# Substitutions in a nanobody against a bacterial GIY-YIG domain-containing protein

The starting nanobody covers a tyrosine-rich patch of beta strands, along with the surrounding loops and a helix, on a bacterial GIY-YIG domain-containing protein. Every structure and binding outcome here comes from computation rather than experiment.

Target sequence: MYGKNYYVYIMSNNHCTVFYIGITNNLDRRSLEHIHKLHKNSFTAKYNIEKLLYYETYDNPDDAIRREKQLKKWGRSKKLMLIKKENPEMRNLLEE

Starting nanobody: QVQLVETGGGLVQPGGSLRLSCTASGFNLRFFDNNWVRQAPGKGLEWLSGIRSLSKEIYYADSVKGRFTISRDNAKNTLYLQMNSLQPDDTAVYFCARANSGPGGSSSVYWGQGTQVTVSS

Predicted complex (target, then binder):
């Protein structure tokens, strides 16, 4: 018996003008680290990345890593298309 | 370790109601697509209802629409299926299932051991 939880996620500032792409095995904890700015000099702290807009789940870390790298190469419009497919209102998924 | 445990099945007369529960451990239900499926004797799996993780949209198969209601309690990490107006052809083993959210390449579906529902006079 085994189960693994890997997340590739997109967060943003509150105005949804700056996007951050990350990977984690614990999305609740990682999101709180961004919101509380545990790494003050990090990109997420500098740009107030606090809003979770999108995530994908994987049980294979290599698939998650490959997807994260793919998403990091996408331009803004492609990221927006992906987010809006399932979250057209750009809701903060942490508040649900 | 990912686990799903279904409960609430049993014997009920035609026209009756049951509420099934599915308690998850090892993950947060809210981040995954959650589904109910059933398998009637001698038949394949039939998808009944689901909640999509991101959109929160709820879907039903035509065979159960209007009679069954899916819901979720995130605080209890539990998925529910309220079944009303049960008929003999609803007799099956009922499973809750977790599917990965998003277009992932290789996708695993996890489900529990199921709970038996028998609708008979």
């Amino acid at each position: 018996m085994y189960g693994k939880n890997y997340y590739v996620y997109i967060m943003s500032n509150n105005h949804c003008t700056v996007f951050y792409i990350g990977i984690t095995n614990n999305l609740d904890r990682r999101s709180l680290e961004h919101i509380h700015k545990l790494h003050k000099n990090s990109f997420t702290a500098k740009y107030n990345i606090e809003k979770l807009l999108y995530y994908e789940t994987y049980d294979n870390p290599d698939d998650a890593i490959r997807r994260e790298k793919q998403l990091k190469k996408w331009g803004r419009s492609k990221k927006l298309m992906l987010i809006k497919k399932e979250n057209p209102e750009m809701r903060n998924l942490l508040e649900e | 370790q990912v686990q799903l445990v279904e409960t609430g099945g049993g014997l009920v007369q035609p026209g009756g109601s049951l509420r099934l529960s599915c308690t998850a451990s090892g993950f947060n239900l809210r981040f995954f697509d959650n589904n109910w499926v059933r398998q009637a004797p001698g038949k394949g799996l039939e998808w009944l209802s689901g909640i999509r993780s991101l959109s929160k949209e709820i879907y039903y198969a035509d065979s159960v629409k209007g009679r069954f209601t899916i819901s979720r309690d995130n605080a209890k990490n539990t998925l529910y299926l309220q079944m009303n107006s049960l008929q003999p052809d609803d007799t099956a083993v009922y499973f809750c299932a977790r599917a990965n959210s998003g277009p992932g390449g290789s996708s695993s579906v996890y489900w529990g051991q199921g709970t038996q529902v028998t609708v008979s006079s």

Numbering runs sequentially along each chain, not by an antibody scheme. Target residues are introduced with the word "target"; all others belong to the binder. Each candidate modifies the current lead, initially the starting nanobody, and is compared with it.

Candidate 1. The substitutions p.Arg52His/p.Asn100Phe/p.Pro103Asp/p.Gly105Ser alter, respectively, a salt bridge to target Glu86, a hydrogen bond to target Thr57, packing against target Glu56 and a glancing contact with target Tyr58. The computed call is that binding is sharply down. No reliable pose emerges, so the cause cannot be assigned.

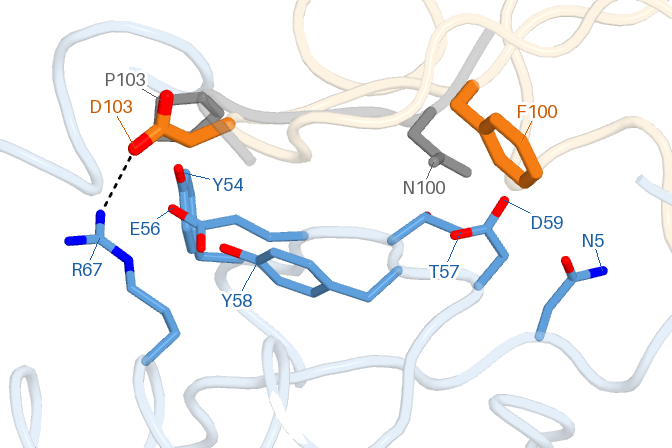
Substitutions p.Asn100Phe/p.Pro103Asp near target Glu56, Thr57 and Tyr58, with old side chains gray, new ones orange and target residues blue. These views use one predicted model apiece and draw its polar contacts as dashes; the text goes by what most predictions agree on, which may be fewer bonds.

Candidate 2. In CDR2, p.Leu54Asp replaces a leucine that rests against target Tyr54, Tyr55 and Glu86 and bonds through its backbone to target Arg91. The predicted verdict for binding is severe impairment. The binder has no dependable placement, probably because a carboxylate is costly to bury beside aromatic rings and a glutamate.

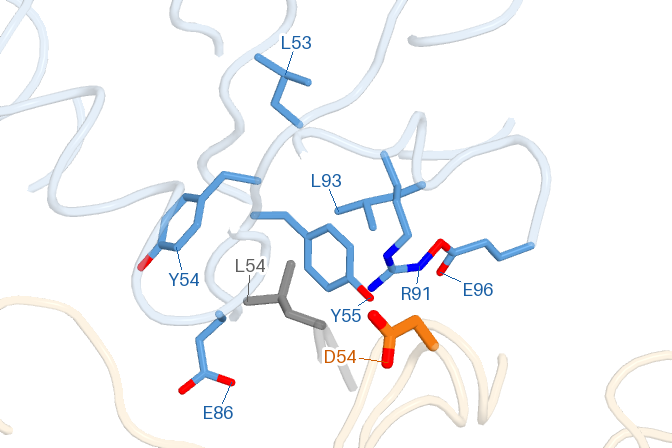
Substitution p.Leu54Asp, overlaid on the earlier pose, near target Tyr54, Tyr55 and Glu86.

Candidate 3. In CDR1, p.Phe32Thr removes a ring lying against target Tyr7 and Thr57. Once it is introduced, the nanobody is predicted to become a weaker binder. Threonine only grazes target Thr57 and seems too short to reach target Tyr7. Asn100 also loses its hydrogen bond, although Arg30 gains a salt bridge to target Asp28.

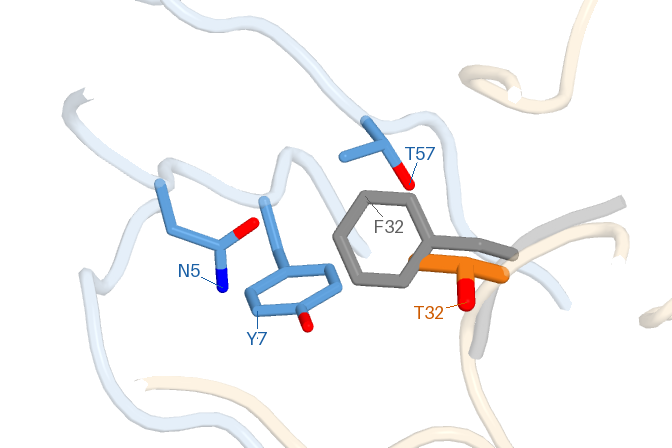
Substitution p.Phe32Thr beside target Asn5, Tyr7 and Thr57.

Candidate 4. The set p.Phe32Ser/p.Ser53Val/p.Asn100His/p.Gly104Trp replaces the same ring, the hydrogen-bond partners of target Tyr55 and Thr57, and a glycine brushing target Tyr58. Per the model, it probably impairs recognition greatly. Without a trustworthy pose, lost contacts cannot be distinguished from crowding by tryptophan.

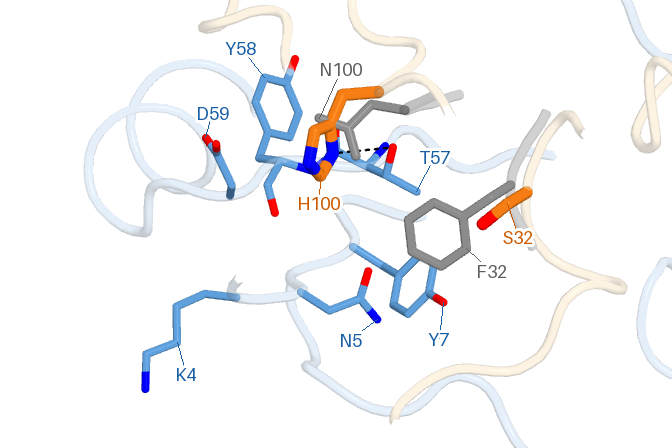
Substitutions p.Phe32Ser/p.Asn100His near target Tyr7, Thr57 and Tyr58.

Candidate 5. With p.Phe32Leu, the ring contacting target Tyr7 and Thr57 gives way to a branched hydrocarbon. The binder may well bind less avidly, the model predicts. Leucine retains target Thr57 but misses target Tyr7, suggesting that hydrophobicity cannot make up for reach.

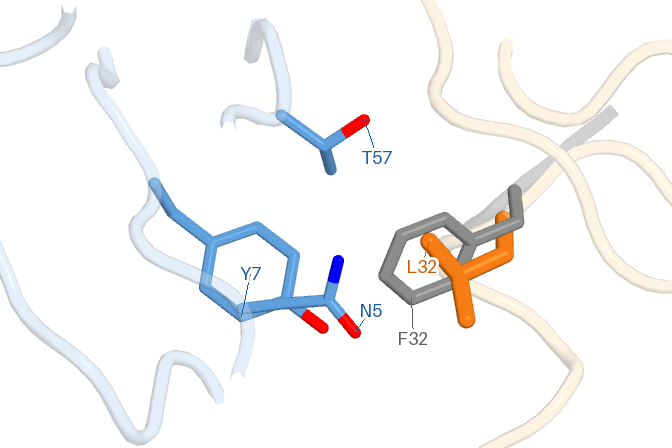
Substitution p.Phe32Leu beside target Asn5, Tyr7 and Thr57.

Candidate 6. In CDR3, p.Pro103Ile replaces the proline resting on target Glu56. With it in place, the modelled binder plausibly binds better, and it becomes the current lead. Ile103 meets target Leu82 and Lys85, and its backbone bonds to target Tyr54. New backbone hydrogen bonds also link Gly104 to target Glu56 and Tyr58, and Ser106 to target Thr57. Removing proline frees an amide and relaxes the backbone, which may let the loop fit the strand.

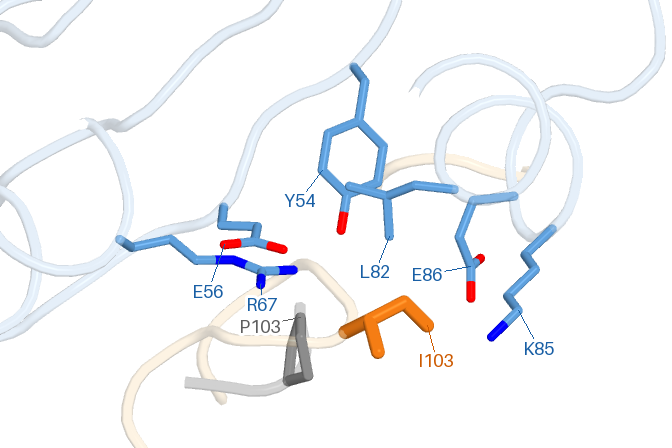
Substitution p.Pro103Ile among target Tyr54, Glu56, Leu82 and Lys85.

Candidate 7. Next door, p.Gly104Tyr changes the glycine whose backbone now bonds to target Glu56 and Tyr58. The computed call is that binding is down. Tyrosine leans on target Arg67 but gives up the bond to target Glu56, while Ile103 leaves target Leu82. In this setting, the ring appears to disturb more than it adds.

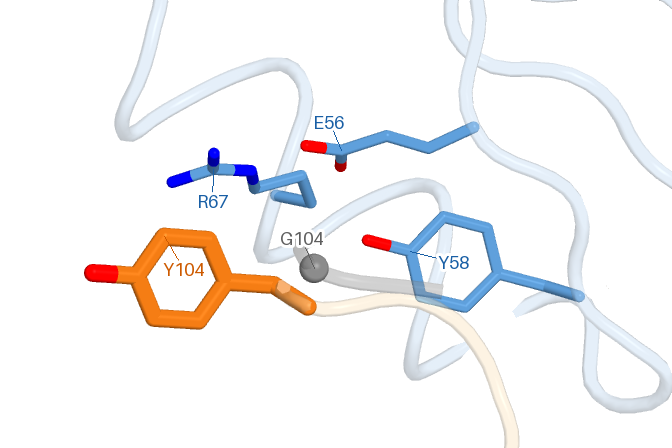
Substitution p.Gly104Tyr near target Glu56, Tyr58 and Arg67.

Candidate 8. The set p.Arg30Ile/p.Phe31Val/p.Gly104Asn/p.Ser106Asp spans CDR1 and CDR3. Arg30 bonds to target Tyr55 and Leu93, Phe31 nestles among target Tyr7, Leu27, Asp28 and Tyr55, and Gly104 and Ser106 bond along target Glu56 to Asp59. The predicted verdict is severe impairment. No convincing pose remains; shrinking Phe31 could contribute, but its effect is not isolated.

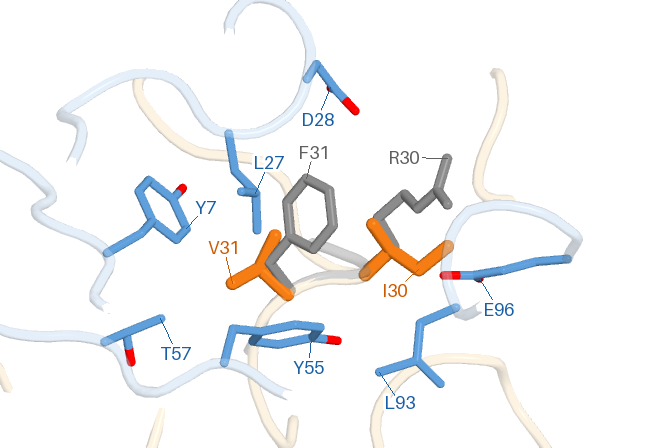
Substitutions p.Arg30Ile/p.Phe31Val, overlaid on the earlier pose, near target Tyr7, Leu27, Tyr55 and Leu93.

Candidate 9. The set p.Asn28Pro/p.Leu54Ile/p.Ile103Pro/p.Gly104Tyr alters a hydrogen bond to target Asp28, the leucine against target Tyr54 and Tyr55, and the CDR3 pair bonded to target Tyr54, Glu56 and Tyr58. The nanobody is predicted to become neither tighter nor weaker, and the current lead stays. Ile54 adds contacts with target Asn87, Arg91 and Leu93, Tyr104 meets target Arg67, and Pro28 loses the hydrogen bond. Gains at position 54 may offset the return of Pro103.

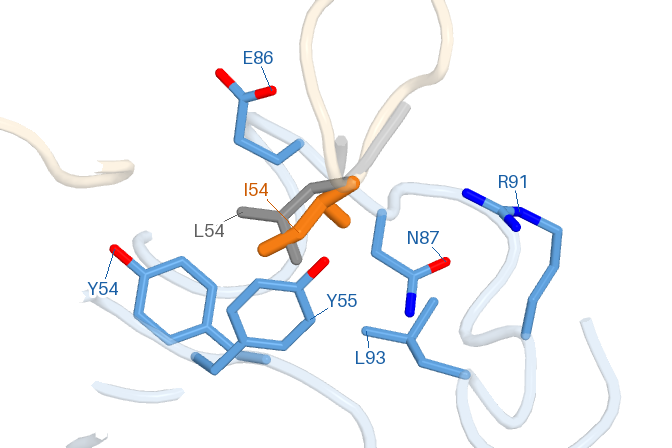
Substitution p.Leu54Ile among target Tyr54, Tyr55, Asn87 and Leu93.

Candidate 10. The set p.Asn34Met/p.Leu54Ile/p.Ile58Ala/p.Gly104Tyr changes two residues lacking stable target contacts, plus the leucine against target Tyr54, Tyr55 and Glu86 and the glycine bonded to target Glu56 and Tyr58. Per the model, it probably enhances recognition, and all four substitutions enter the current lead. Ile54 again reaches target Asn87, Arg91 and Leu93. Tyr104 now lies along a helix at target Asp63, Arg66 and Arg67 and hydrogen-bonds to target Gln70, while Ile103 sits against target Arg67. Since tyrosine alone is unfavorable, its value probably depends on its companions, and no single substitution earns the credit.

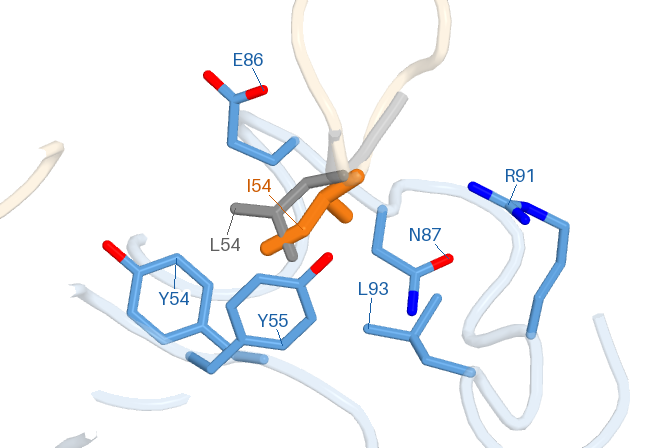
Substitution p.Leu54Ile with target Tyr54, Tyr55, Glu86 and Arg91.

Candidate 11. The set p.Ile54Val/p.Ser101Asp/p.Gly102Leu/p.Tyr104Asn changes the isoleucine against target Tyr54 and Tyr55, two residues bonded to target Thr57, and the tyrosine on the helix. By prediction, the binder may well bind far less avidly. No credible pose emerges; reduced packing and disrupted strand pairing are both possible causes.

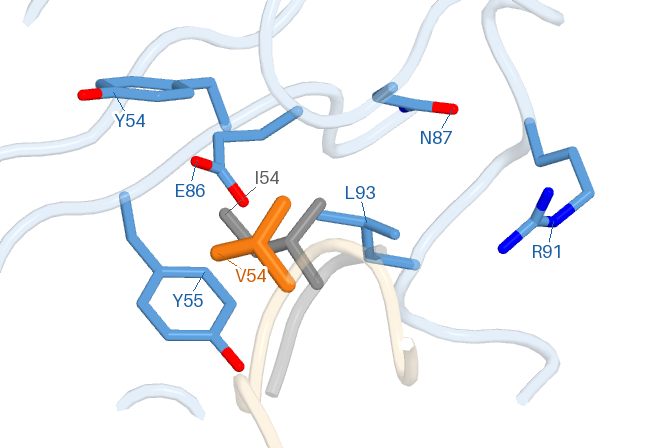
Substitution p.Ile54Val among target Tyr54, Tyr55 and Leu93.

Candidate 12. In CDR3, p.Ser107Gly removes a side chain with no persistent target contact. With it in place, the modelled binder plausibly binds about the same, and the substitution is not kept. Glycine makes no lasting contact either, as befits a peripheral position.

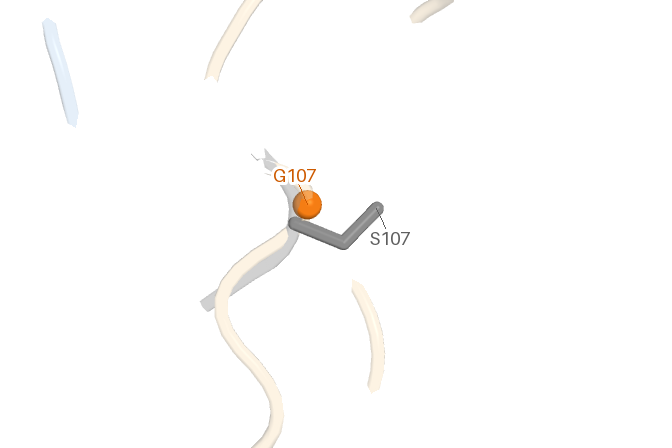
Substitution p.Ser107Gly, with no target residue near enough to draw.

Candidate 13. The set p.Phe31Asn/p.Asn100Thr/p.Ser108Met/p.Tyr110Val replaces residues touching, respectively, target Tyr7, Leu27 and Tyr55; target Thr57 and Tyr58; target Asp59; and target Tyr2. The computed call is that binding is sharply down. The binder adopts a different pose, with Asn31 at target Asn5, Thr100 along the strand, and Met108 and Val110 disengaged. Losing aromatic packing and a hydrogen bond together may undermine the original placement.

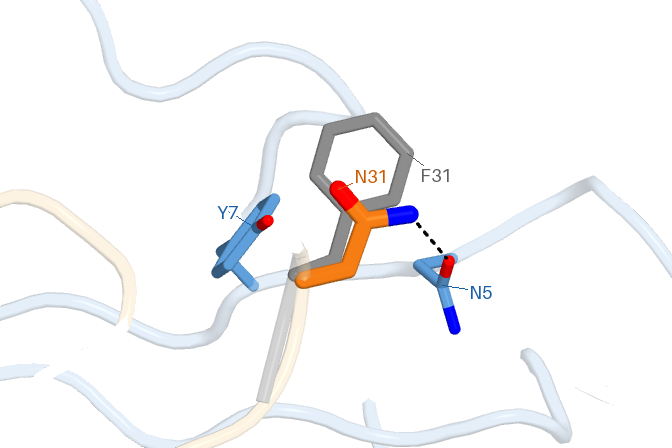
Substitution p.Phe31Asn near target Asn5 and Tyr7, with the old binder overlaid on the new pose.

Candidate 14. The set p.Ser55Tyr/p.Asn100Ser/p.Gly102Ile/p.Ser108His alters packing against target Glu86 and hydrogen bonds to target Thr57 and Asp59. The predicted verdict is severe impairment. No reliable pose is available to explain it. As in candidate 11, bulk at position 102 might obstruct backbone pairing.

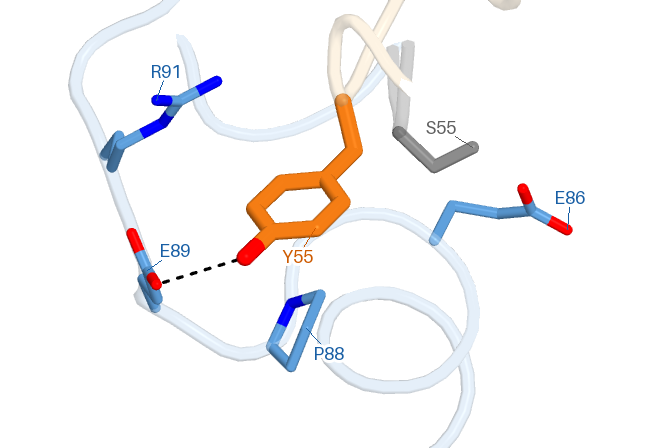
Substitution p.Ser55Tyr near target Glu86, Pro88, Glu89 and Arg91.

Candidate 15. The set p.Lys56Gly/p.Glu57Thr/p.Ser101Ala/p.Ile103Pro replaces a lysine paired with target Glu96 but close to like-charged target Arg91, a glutamate without stable contacts, and residues touching target Thr57 and Arg67. Once it is introduced, the nanobody is expected to become a weaker binder. Ala101 keeps its backbone bonds, but the salt bridge disappears, Pro103 returns to target Glu56, and Gly102 unpairs from target Thr57. Proline may again constrain the loop, though the other losses could matter too.

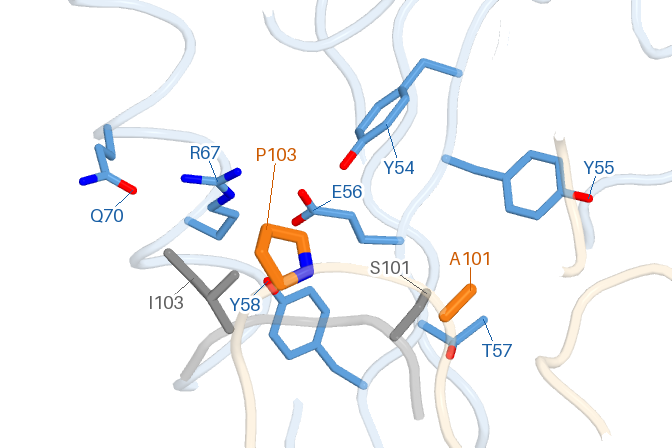
Substitutions p.Ser101Ala/p.Ile103Pro near target Glu56, Thr57 and Arg67.

Candidate 16. In CDR1, p.Phe32Arg replaces the ring now against target Asn5, Tyr7 and Thr57. Per the model, it probably leaves recognition intact, and the current lead stays. Arginine hydrogen-bonds to target Asn5 and still lies against target Tyr7 and Thr57. Its length and flat end apparently supply the reach that threonine and leucine lack.

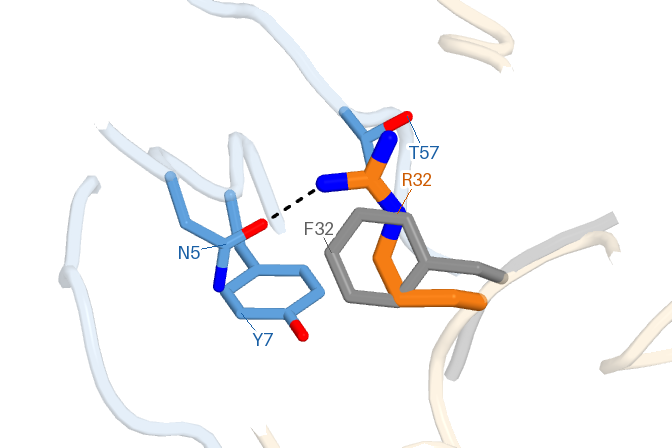
Substitution p.Phe32Arg beside target Asn5, Tyr7 and Thr57.

The best design is candidate 10, carrying p.Asn34Met/p.Leu54Ile/p.Ile58Ala/p.Pro103Ile/p.Gly104Tyr. Its interface is confidently modelled, and its predicted binding is far better than the starting nanobody's.

Final sequence: QVQLVETGGGLVQPGGSLRLSCTASGFNLRFFDMNWVRQAPGKGLEWLSGIRSISKEAYYADSVKGRFTISRDNAKNTLYLQMNSLQPDDTAVYFCARANSGIYGSSSVYWGQGTQVTVSS

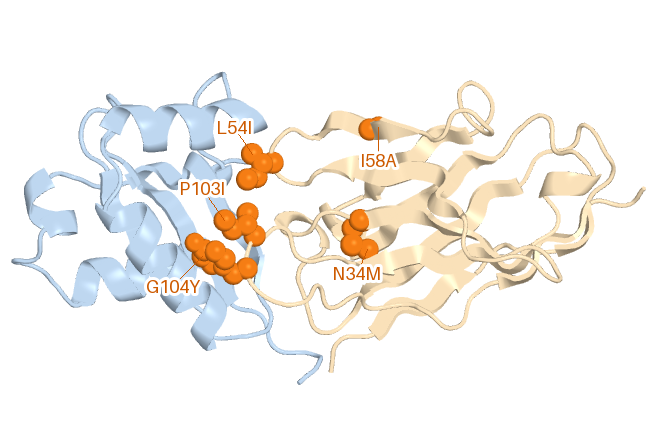
The final complex, with the target pale blue, the binder pale orange and side chains differing from the start as orange spheres.

For this target, the predictions favor a CDR3 that hydrogen-bonds to target Thr57 through Asn100, Ser101 and Gly102, followed by isoleucine rather than proline at 103. Tyr104 can cover the helix around target Arg67, but is favored only in combination. In CDR2, they favor a branched hydrophobic residue at 54 against target Tyr54 and Tyr55, with Arg52 and Lys56 retained opposite target Glu86 and Glu96. In CDR1, the best design keeps aromatic Phe31, and position 32 does best when it reaches target Tyr7, as phenylalanine and arginine do. The clearest things to avoid are aspartate at 54 and shorter side chains at 32; bulk at 102 and loss of the ring at 31 are also suspect, though seen only alongside other substitutions.